The target is preprotein translocase subunit SecB from the DPANN group.

Target sequence: MNPKTNNKEVITMTIIGFNFKEIKVRKEEGVKGKINIKNNVIITDVKEQDLSLGDKSQSALKFVFEFSSKYDPDCGEITLVGDLLFMESSAKTKEILAGWKKSKNIPKDVMAGILNTVLTKCNIEALVLSQRVNLPPPIPLPSVKQDFKKEEKK

Starting minibinder sequence: SDEEKFKERMVAFLREFARELKKVMKELGGSDEDFYKYLYLSFVQRWDLFTEGDDVDEELFEEIIEEMEEIYDELVEEDQ

This is the structural model for those sequences.
Amino acid sequence: MNPKTNNKEVITMTIIGFNFKEIKVRKEEGVKGKINIKNNVIITDVKEQDLSLGDKSQSALKFVFEFSSKYDPDCGEITLVGDLLFMESSAKTKEILAGWKKSKNIPKDVMAGILNTVLTKCNIEALVLSQRVNLPPPIPLPSVKQDFKKEEKK
Amino acid sequence: SDEEKFKERMVAFLREFARELKKVMKELGGSDEDFYKYLYLSFVQRWDLFTEGDDVDEELFEEIIEEMEEIYDELVEEDQ
């Protein structure tokens, strides 16, 4: 128990590892005019991870994720599966794991940190993969011709 | 306040993403305009996730956009 919730001490959810386990990209022939891109990300599992830490006050959880970009109608798909390692106090990790096992719940602050990392890595990897197979960038772009707002940002 | 903490969190996400994105855009030969557009759309994606479509403060959205654009300007300048 840390009685001082010292707000300045970032409860530093430290992400100490990130791995892609599966990278798939598929492009269909005959890509036509308008393509709608639908992105999805989910956490599919949370597991305790033994890192052989000398200090048992810290422990790790493995978050398993699945990211997809689907190019409708049936123009292609990018799928990324992987995991990341999250290190935190043993009390907090037990709490997170218990919530996941009970109801597949992840506290909002933890989920925000996890999703930031997952989306950062996956959006960038999906961008690279889309270029390799000549699919559009996996985030839908607005009409460029009507958007000159960059000149007005200052 | 809760709004200030939310803003700080979003700006931190954007800064981290923008650094990695700039590196990839440079490797792919993407333009600064491509970099800006992908950064902006990625922000909108994150905004939608964290606000869950709730009635949100337009002023807060614009404040975060200003921070995002400062990040963009810094990163474009560093590459020159």

All structures and binding outcomes here are computed predictions, untested by experiment.

## Variant 1: G30Y

When you put G30Y into the starting binder, predicted affinity for the target rises sharply. Gly30, in a binder loop, has no side chain and makes no lasting contact. Tyr30 lies against target Leu127, Pro137 and Leu141 and hydrogen-bonds to Gln131, while binder Met25 and Asp34 also pick up contacts in this patch. Covering exposed nonpolar surface with a broad ring probably explains the gain. This variant becomes the reference, the design on which further mutations are made and judged.

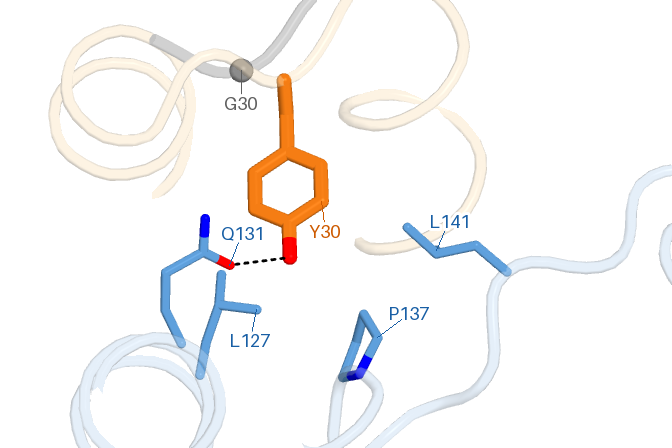
G30Y, with the old side chain in gray, the new one in orange, and target Leu127, Gln131, Pro137 and Leu141 in blue. Here and below, any dashes link polar atoms that lie close in one sampled model; the text follows the consensus of the predictions, so the two can differ.

## Variant 2: Y30F

There is reason to expect that Y30F makes binding neither stronger nor weaker. Phenylalanine lacks the hydroxyl that bonds to target Gln131, yet touches the same four residues. The ring therefore seems to supply most of the benefit at this position. The reference keeps Tyr30.

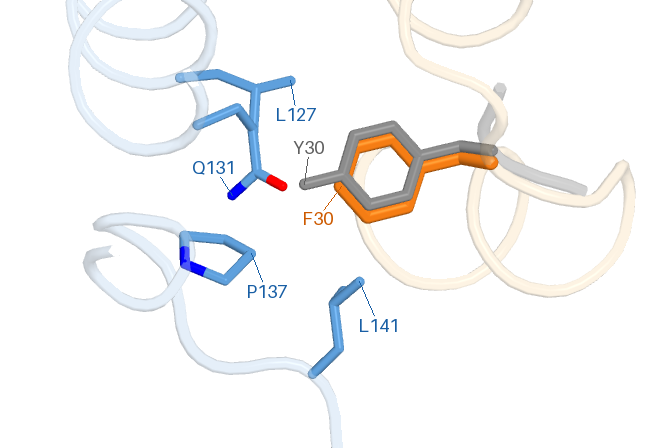
Y30F beside target Leu127, Gln131, Pro137 and Leu141.

## Variant 3: M25I

Compared with the reference, the binder carrying M25I shows a loss of predicted affinity. Met25, in the binder's first helix, rests on target Leu127, which isoleucine only grazes. Binder Tyr30 also loses its contact with target Leu141. Isoleucine is hydrophobic too, but it is shorter and branches near the backbone, so it probably lacks the necessary reach. Met25 stays.

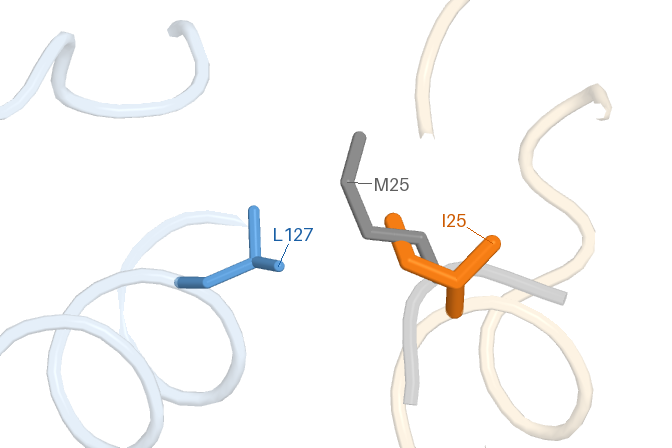
M25I beside target Leu127.

## Variant 4: D48H

When you put D48H into the binder, predicted affinity holds. Neither side chain at this second-helix position keeps a contact with the target, so trading a carboxylate for an imidazole ring has little apparent consequence. Asp48 is retained.

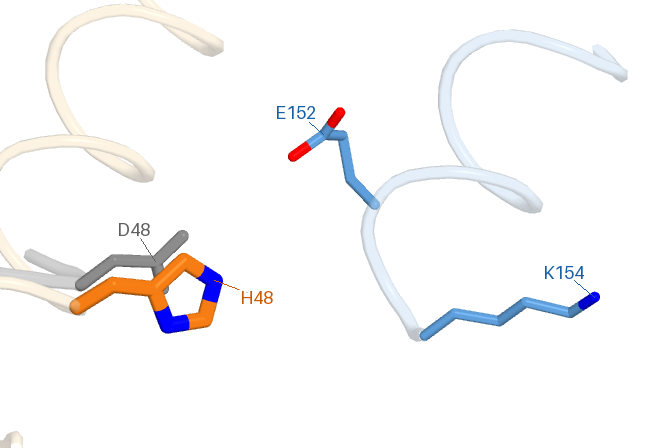
D48H, shown with target Glu152 and Lys154.

## Variant 5: R9M

R9M is expected to strengthen binding. Arg9, in the binder's first helix, only brushes target Asp109, despite their opposite charges. Methionine instead settles against target Ala112, whose small nonpolar side chain plausibly suits an uncharged partner.

The changes spread further: binder Phe13 reaches target Thr117, binder Tyr38 moves its hydrogen bond from the backbone of target Asn123 to that of Ile139, and binder Gln45 loses its bond to Asn123. The gain may reflect this whole adjustment. R9M joins G30Y in the reference.

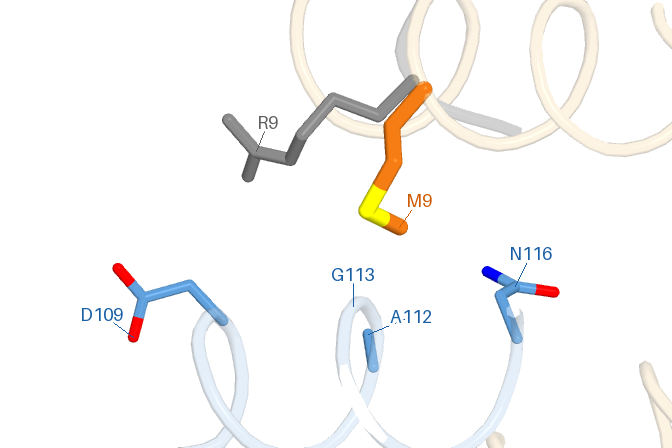
R9M with target Asp109, Ala112, Gly113 and Asn116.

## Variant 6: E62Y

Against the new reference, the binder carrying E62Y shows no change in predicted affinity. Position 62 lies in the binder's third helix, where neither residue steadily engages the target. An added aromatic ring seems to offer little without a surface to cover. Glu62 stays.

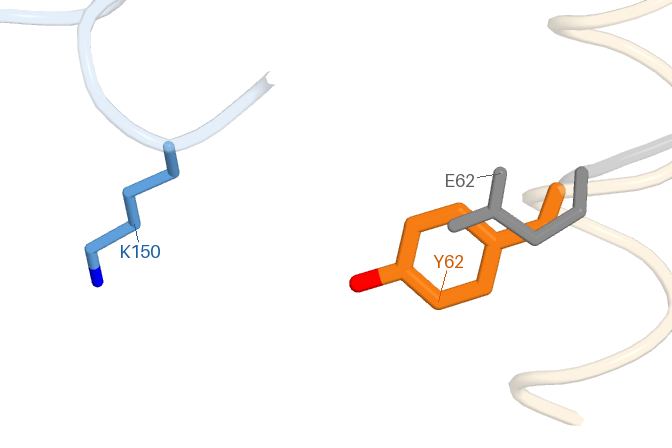
E62Y, shown with target Lys150.

## Variant 7: E20M

With E20M in the binder, modelled affinity holds. Glu20, in the first helix, already leans on target Ile124, and methionine does the same. A charged side chain can pack through its methylene groups, which may be why a more hydrophobic one adds nothing here. The reference keeps Glu20.

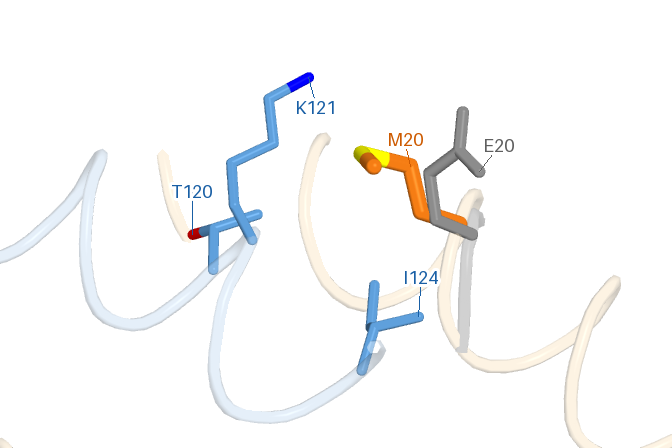
E20M with target Thr120, Lys121 and Ile124.

## Variant 8: E33L

There is reason to expect that E33L leaves binding about as strong as before. Glu33, in the binder's second helix, skims target Lys145, while leucine skims target Phe148. Binder Tyr38 and Gln45 return to their earlier hydrogen bonds with target Asn123. One marginal contact replaces another, and the two hydrogen-bond arrangements appear roughly equivalent. E33L is not carried forward.

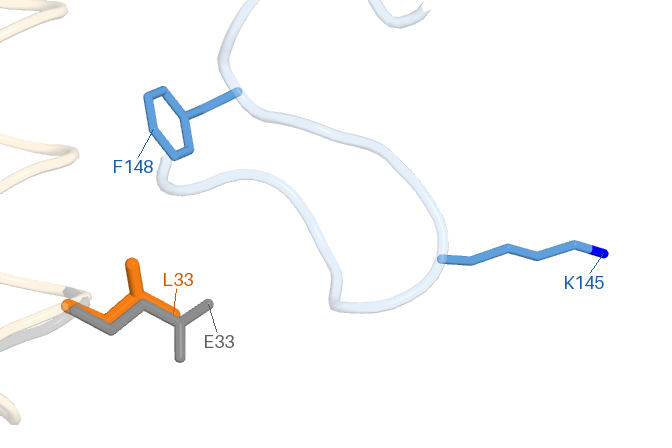
E33L with target Lys145 and Phe148.

## Variant 9: R46S

Relative to the reference, the binder carrying R46S loses predicted affinity. Arg46 extends from the binder's second helix to hydrogen-bond with target Asn116 and Thr120, and also lies against Leu119. Serine makes neither bond and hardly reaches the leucine, and binder Phe50 loses contact with target Leu115. Arginine probably suits this mixed surface because it carries hydrogen-bond donors at the end of a long carbon stem. Arg46 stays.

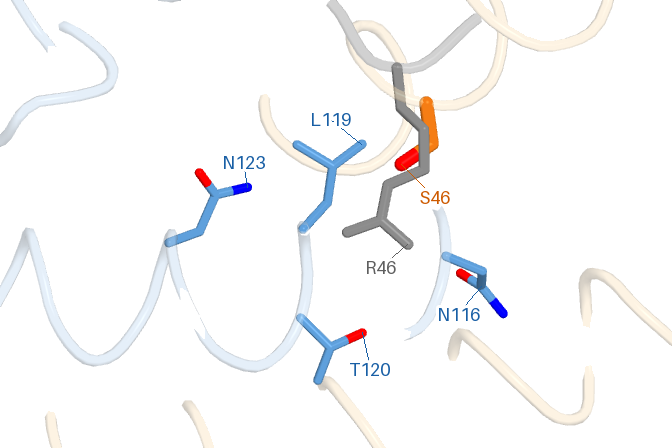
R46S with target Asn116, Leu119, Thr120 and Asn123.

## Variant 10: Y38V

When you put Y38V into the binder, predicted affinity falls steeply. Tyr38, in the second helix, spans Leu127 on a target helix and Pro137, Ile139 and Leu141 on a target loop, and hydrogen-bonds to the Ile139 backbone. Valine retains only the packing with Ile139 and Leu141. Farther away, binder Phe13 and Arg46 lose contacts as well, suggesting that the large ring helps seat the whole binder. Tyr38 is retained.

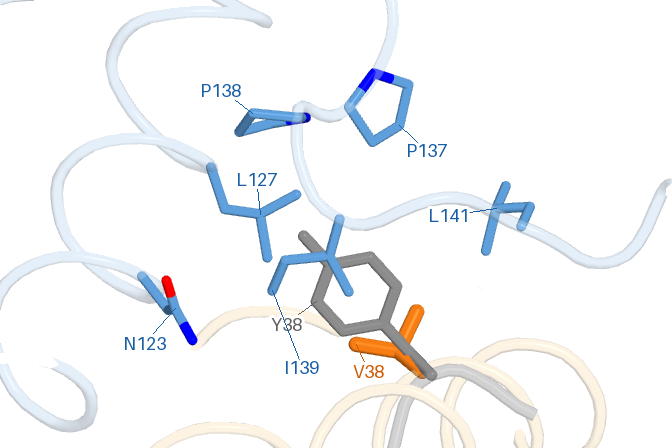
Y38V with target Asn123, Leu127, Pro137, Pro138, Ile139 and Leu141.

## Variant 11: L21Y

L21Y is expected to weaken binding. Leu21, in the binder's first helix, lightly touches target Ile124 and Leu127. Tyrosine contacts target Thr120, Asn123 and Ile124 and hydrogen-bonds to Asn123, but the binder shifts on the target, and its Phe17 loses both Asn123 and Ile124. The ring is probably too bulky for this space. A residue can gain contacts at its neighbors' expense, so look beyond the mutated position. Leu21 stays.

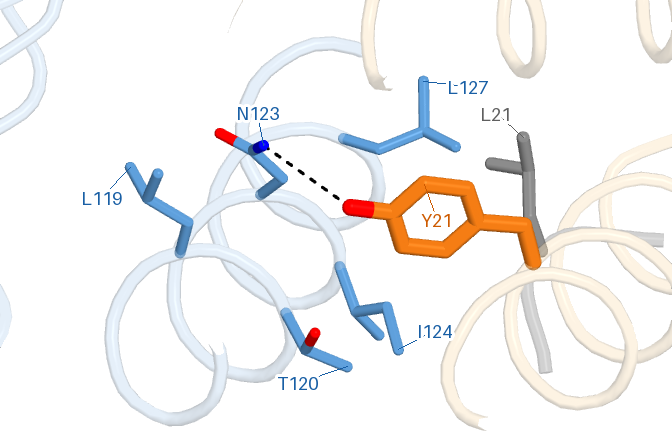
L21Y with target Leu119, Thr120, Asn123, Ile124 and Leu127.

## Variant 12: F50L

Compared with the reference, the binder carrying F50L shows a gain in predicted affinity. Phe50, in the binder's second helix, touches target Ala112, Leu115 and Asn116. Leucine keeps the two nonpolar partners and gives up the asparagine.

Elsewhere, binder Glu16 meets target Thr120, binder Gln45 hydrogen-bonds to target Asn39, and binder Asp54 forms a salt bridge with target Lys108. The local contacts alone do not explain the gain, but a smaller side chain may let the surrounding surfaces fit better. The reference is now G30Y+R9M+F50L.

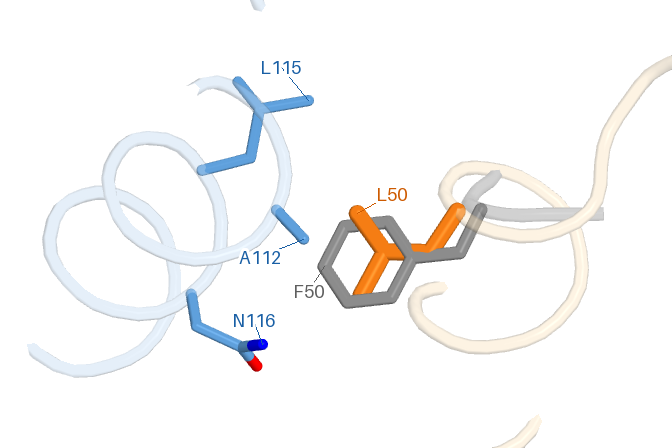
F50L with target Ala112, Leu115 and Asn116.

## Variant 13: F61Y

When you add F61Y, computed affinity holds. Neither ring at this third-helix position makes a persistent target contact. Binder Leu28 and Tyr30 gain some packing while Tyr38 and Gln45 lose hydrogen bonds, with no evident net effect. The reference keeps Phe61.

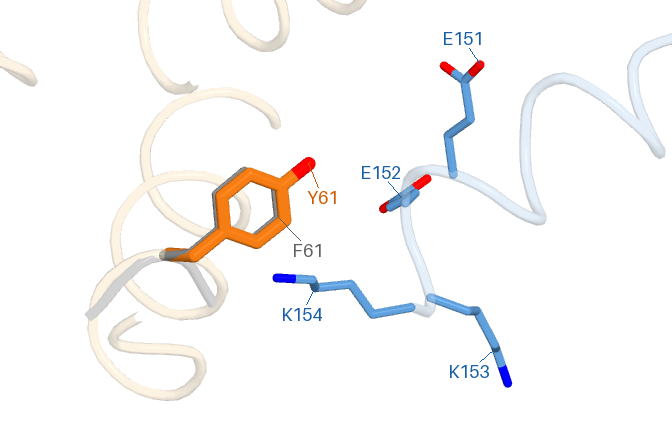
F61Y, shown with target Glu151, Glu152, Lys153 and Lys154.

## Variant 14: E62P

There is reason to expect that E62P neither strengthens nor weakens binding. Position 62 still has no stable partner, although binder Tyr36 and Tyr40 now reach target Lys149. Proline often destabilizes helices, so a neutral binding prediction does not establish that it is harmless to the fold. E62P is not kept.

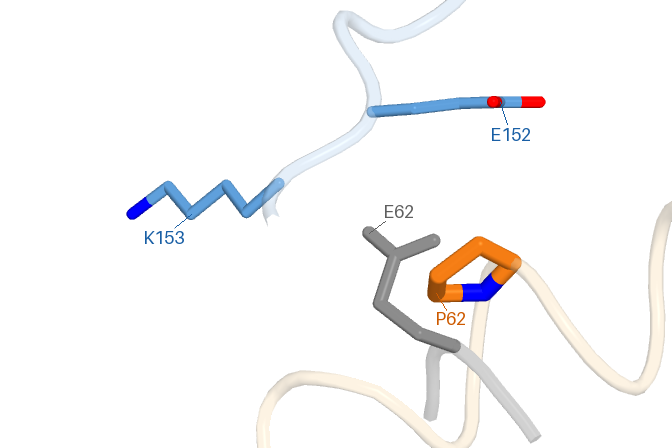
E62P, shown with target Glu152 and Lys153.

## Variant 15: Y38F

Next to the reference, the binder carrying Y38F shows a loss of predicted affinity. Without its hydroxyl, the ring cannot bond to the backbone of target Ile139. It still touches target Leu127 and Ile139 but exchanges Pro137 and Leu141 for Pro138. Binder Tyr30 and Asp34 also lose target Leu141.

The same hydrogen bond disappears with F61Y at no apparent cost, so the altered packing probably matters too, with the hydroxyl perhaps helping to position the ring. Y30F makes the same chemical change with little effect, which shows how much the setting counts. Tyr38 stays.

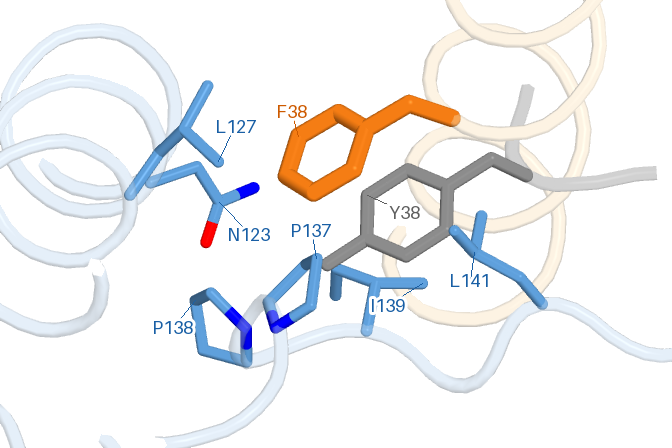
Y38F with target Asn123, Leu127, Pro137, Pro138, Ile139 and Leu141.

## Variant 16: D54E

When you put D54E into the binder, predicted affinity is essentially unchanged. Both acids at this loop position form a salt bridge with target Lys108, and the longer glutamate also packs against it. A flexible lysine can presumably accommodate either length. Asp54 is retained.

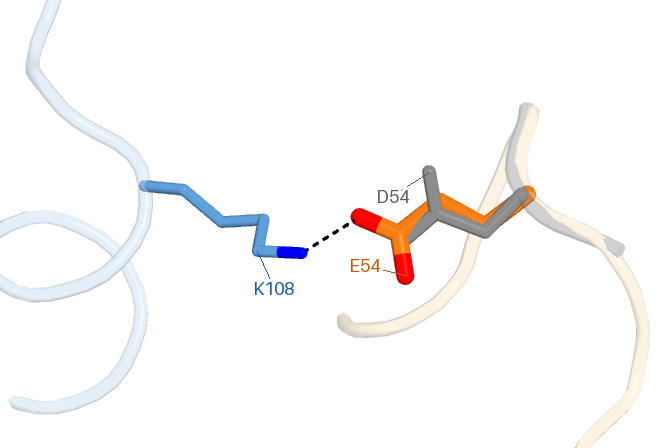
D54E beside target Lys108.

## Variant 17: K37I

K37I is expected to make binding neither stronger nor weaker. Lys37, in the binder's second helix, rests on target Pro142, and isoleucine adds target Leu141. That leucine already contacts binder Tyr30, Asp34 and Tyr38, so there may be little surface left to bury. Lys37 stays.

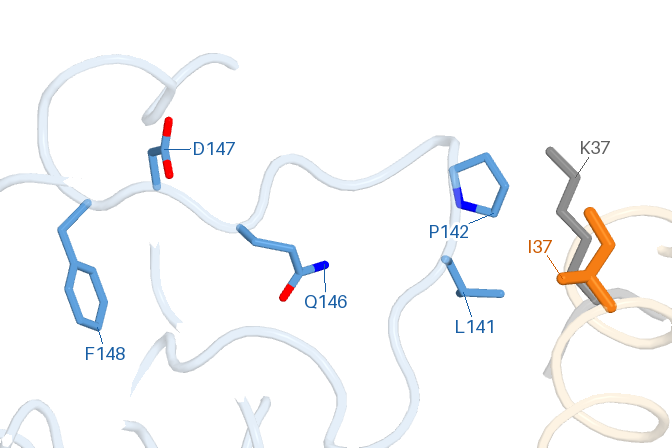
K37I with target Leu141, Pro142, Gln146, Asp147 and Phe148.

## Variant 18: E62Q

In comparison to the reference, the binder carrying E62Q shows no change in predicted affinity. Glutamine removes the negative charge and, like tyrosine and proline here, finds no lasting contact. This third-helix position appears to lie outside the working interface, and the reference keeps Glu62.

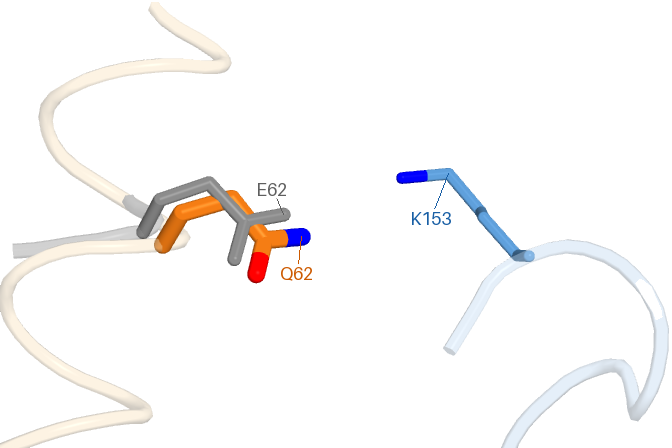
E62Q, shown with target Lys153.

## The resulting design

The best design is G30Y+R9M+F50L, which has a confidently modelled interface and is predicted to bind far better than the starting binder.

Final sequence: SDEEKFKEMMVAFLREFARELKKVMKELGYSDEDFYKYLYLSFVQRWDLLTEGDDVDEELFEEIIEEMEEIYDELVEEDQ

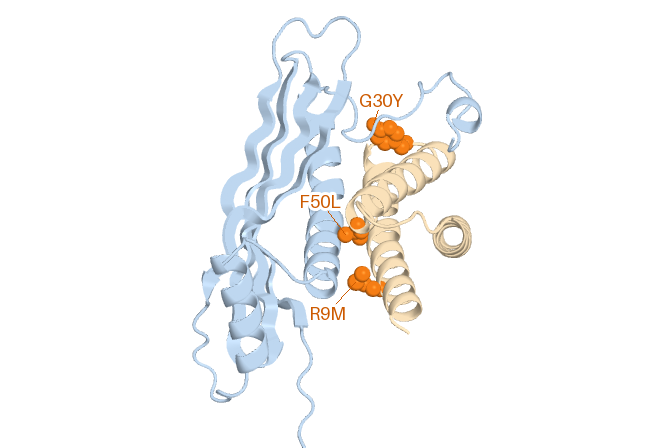
The final complex, with the target in pale blue, the binder in pale orange, and the side chains from G30Y+R9M+F50L as orange spheres.

## What this target wants from a binder

The predictions favor aromatic rings over the nonpolar patch formed by target Leu127 and the loop from Pro137 to Leu141. Binder position 30 accepts tyrosine or phenylalanine, whereas position 38 prefers tyrosine with its hydroxyl. Beside them, a long, flexible methionine at position 25 reaches target Leu127.

Along the target helix, they favor methionine at binder position 9 and leucine at 50, both against target Ala112, and arginine at 46 to bond with target Asn116 and Thr120. Either acid at binder position 54 pairs with target Lys108.

The models argue against leaving glycine at binder position 30, shortening the side chains at 25, 38 or 46, and placing bulky rings at 21 or 50, where leucine fares better. The mutations tried at 20, 33 and 37, and at the noncontacting positions 48, 61 and 62, offer no predicted advantage.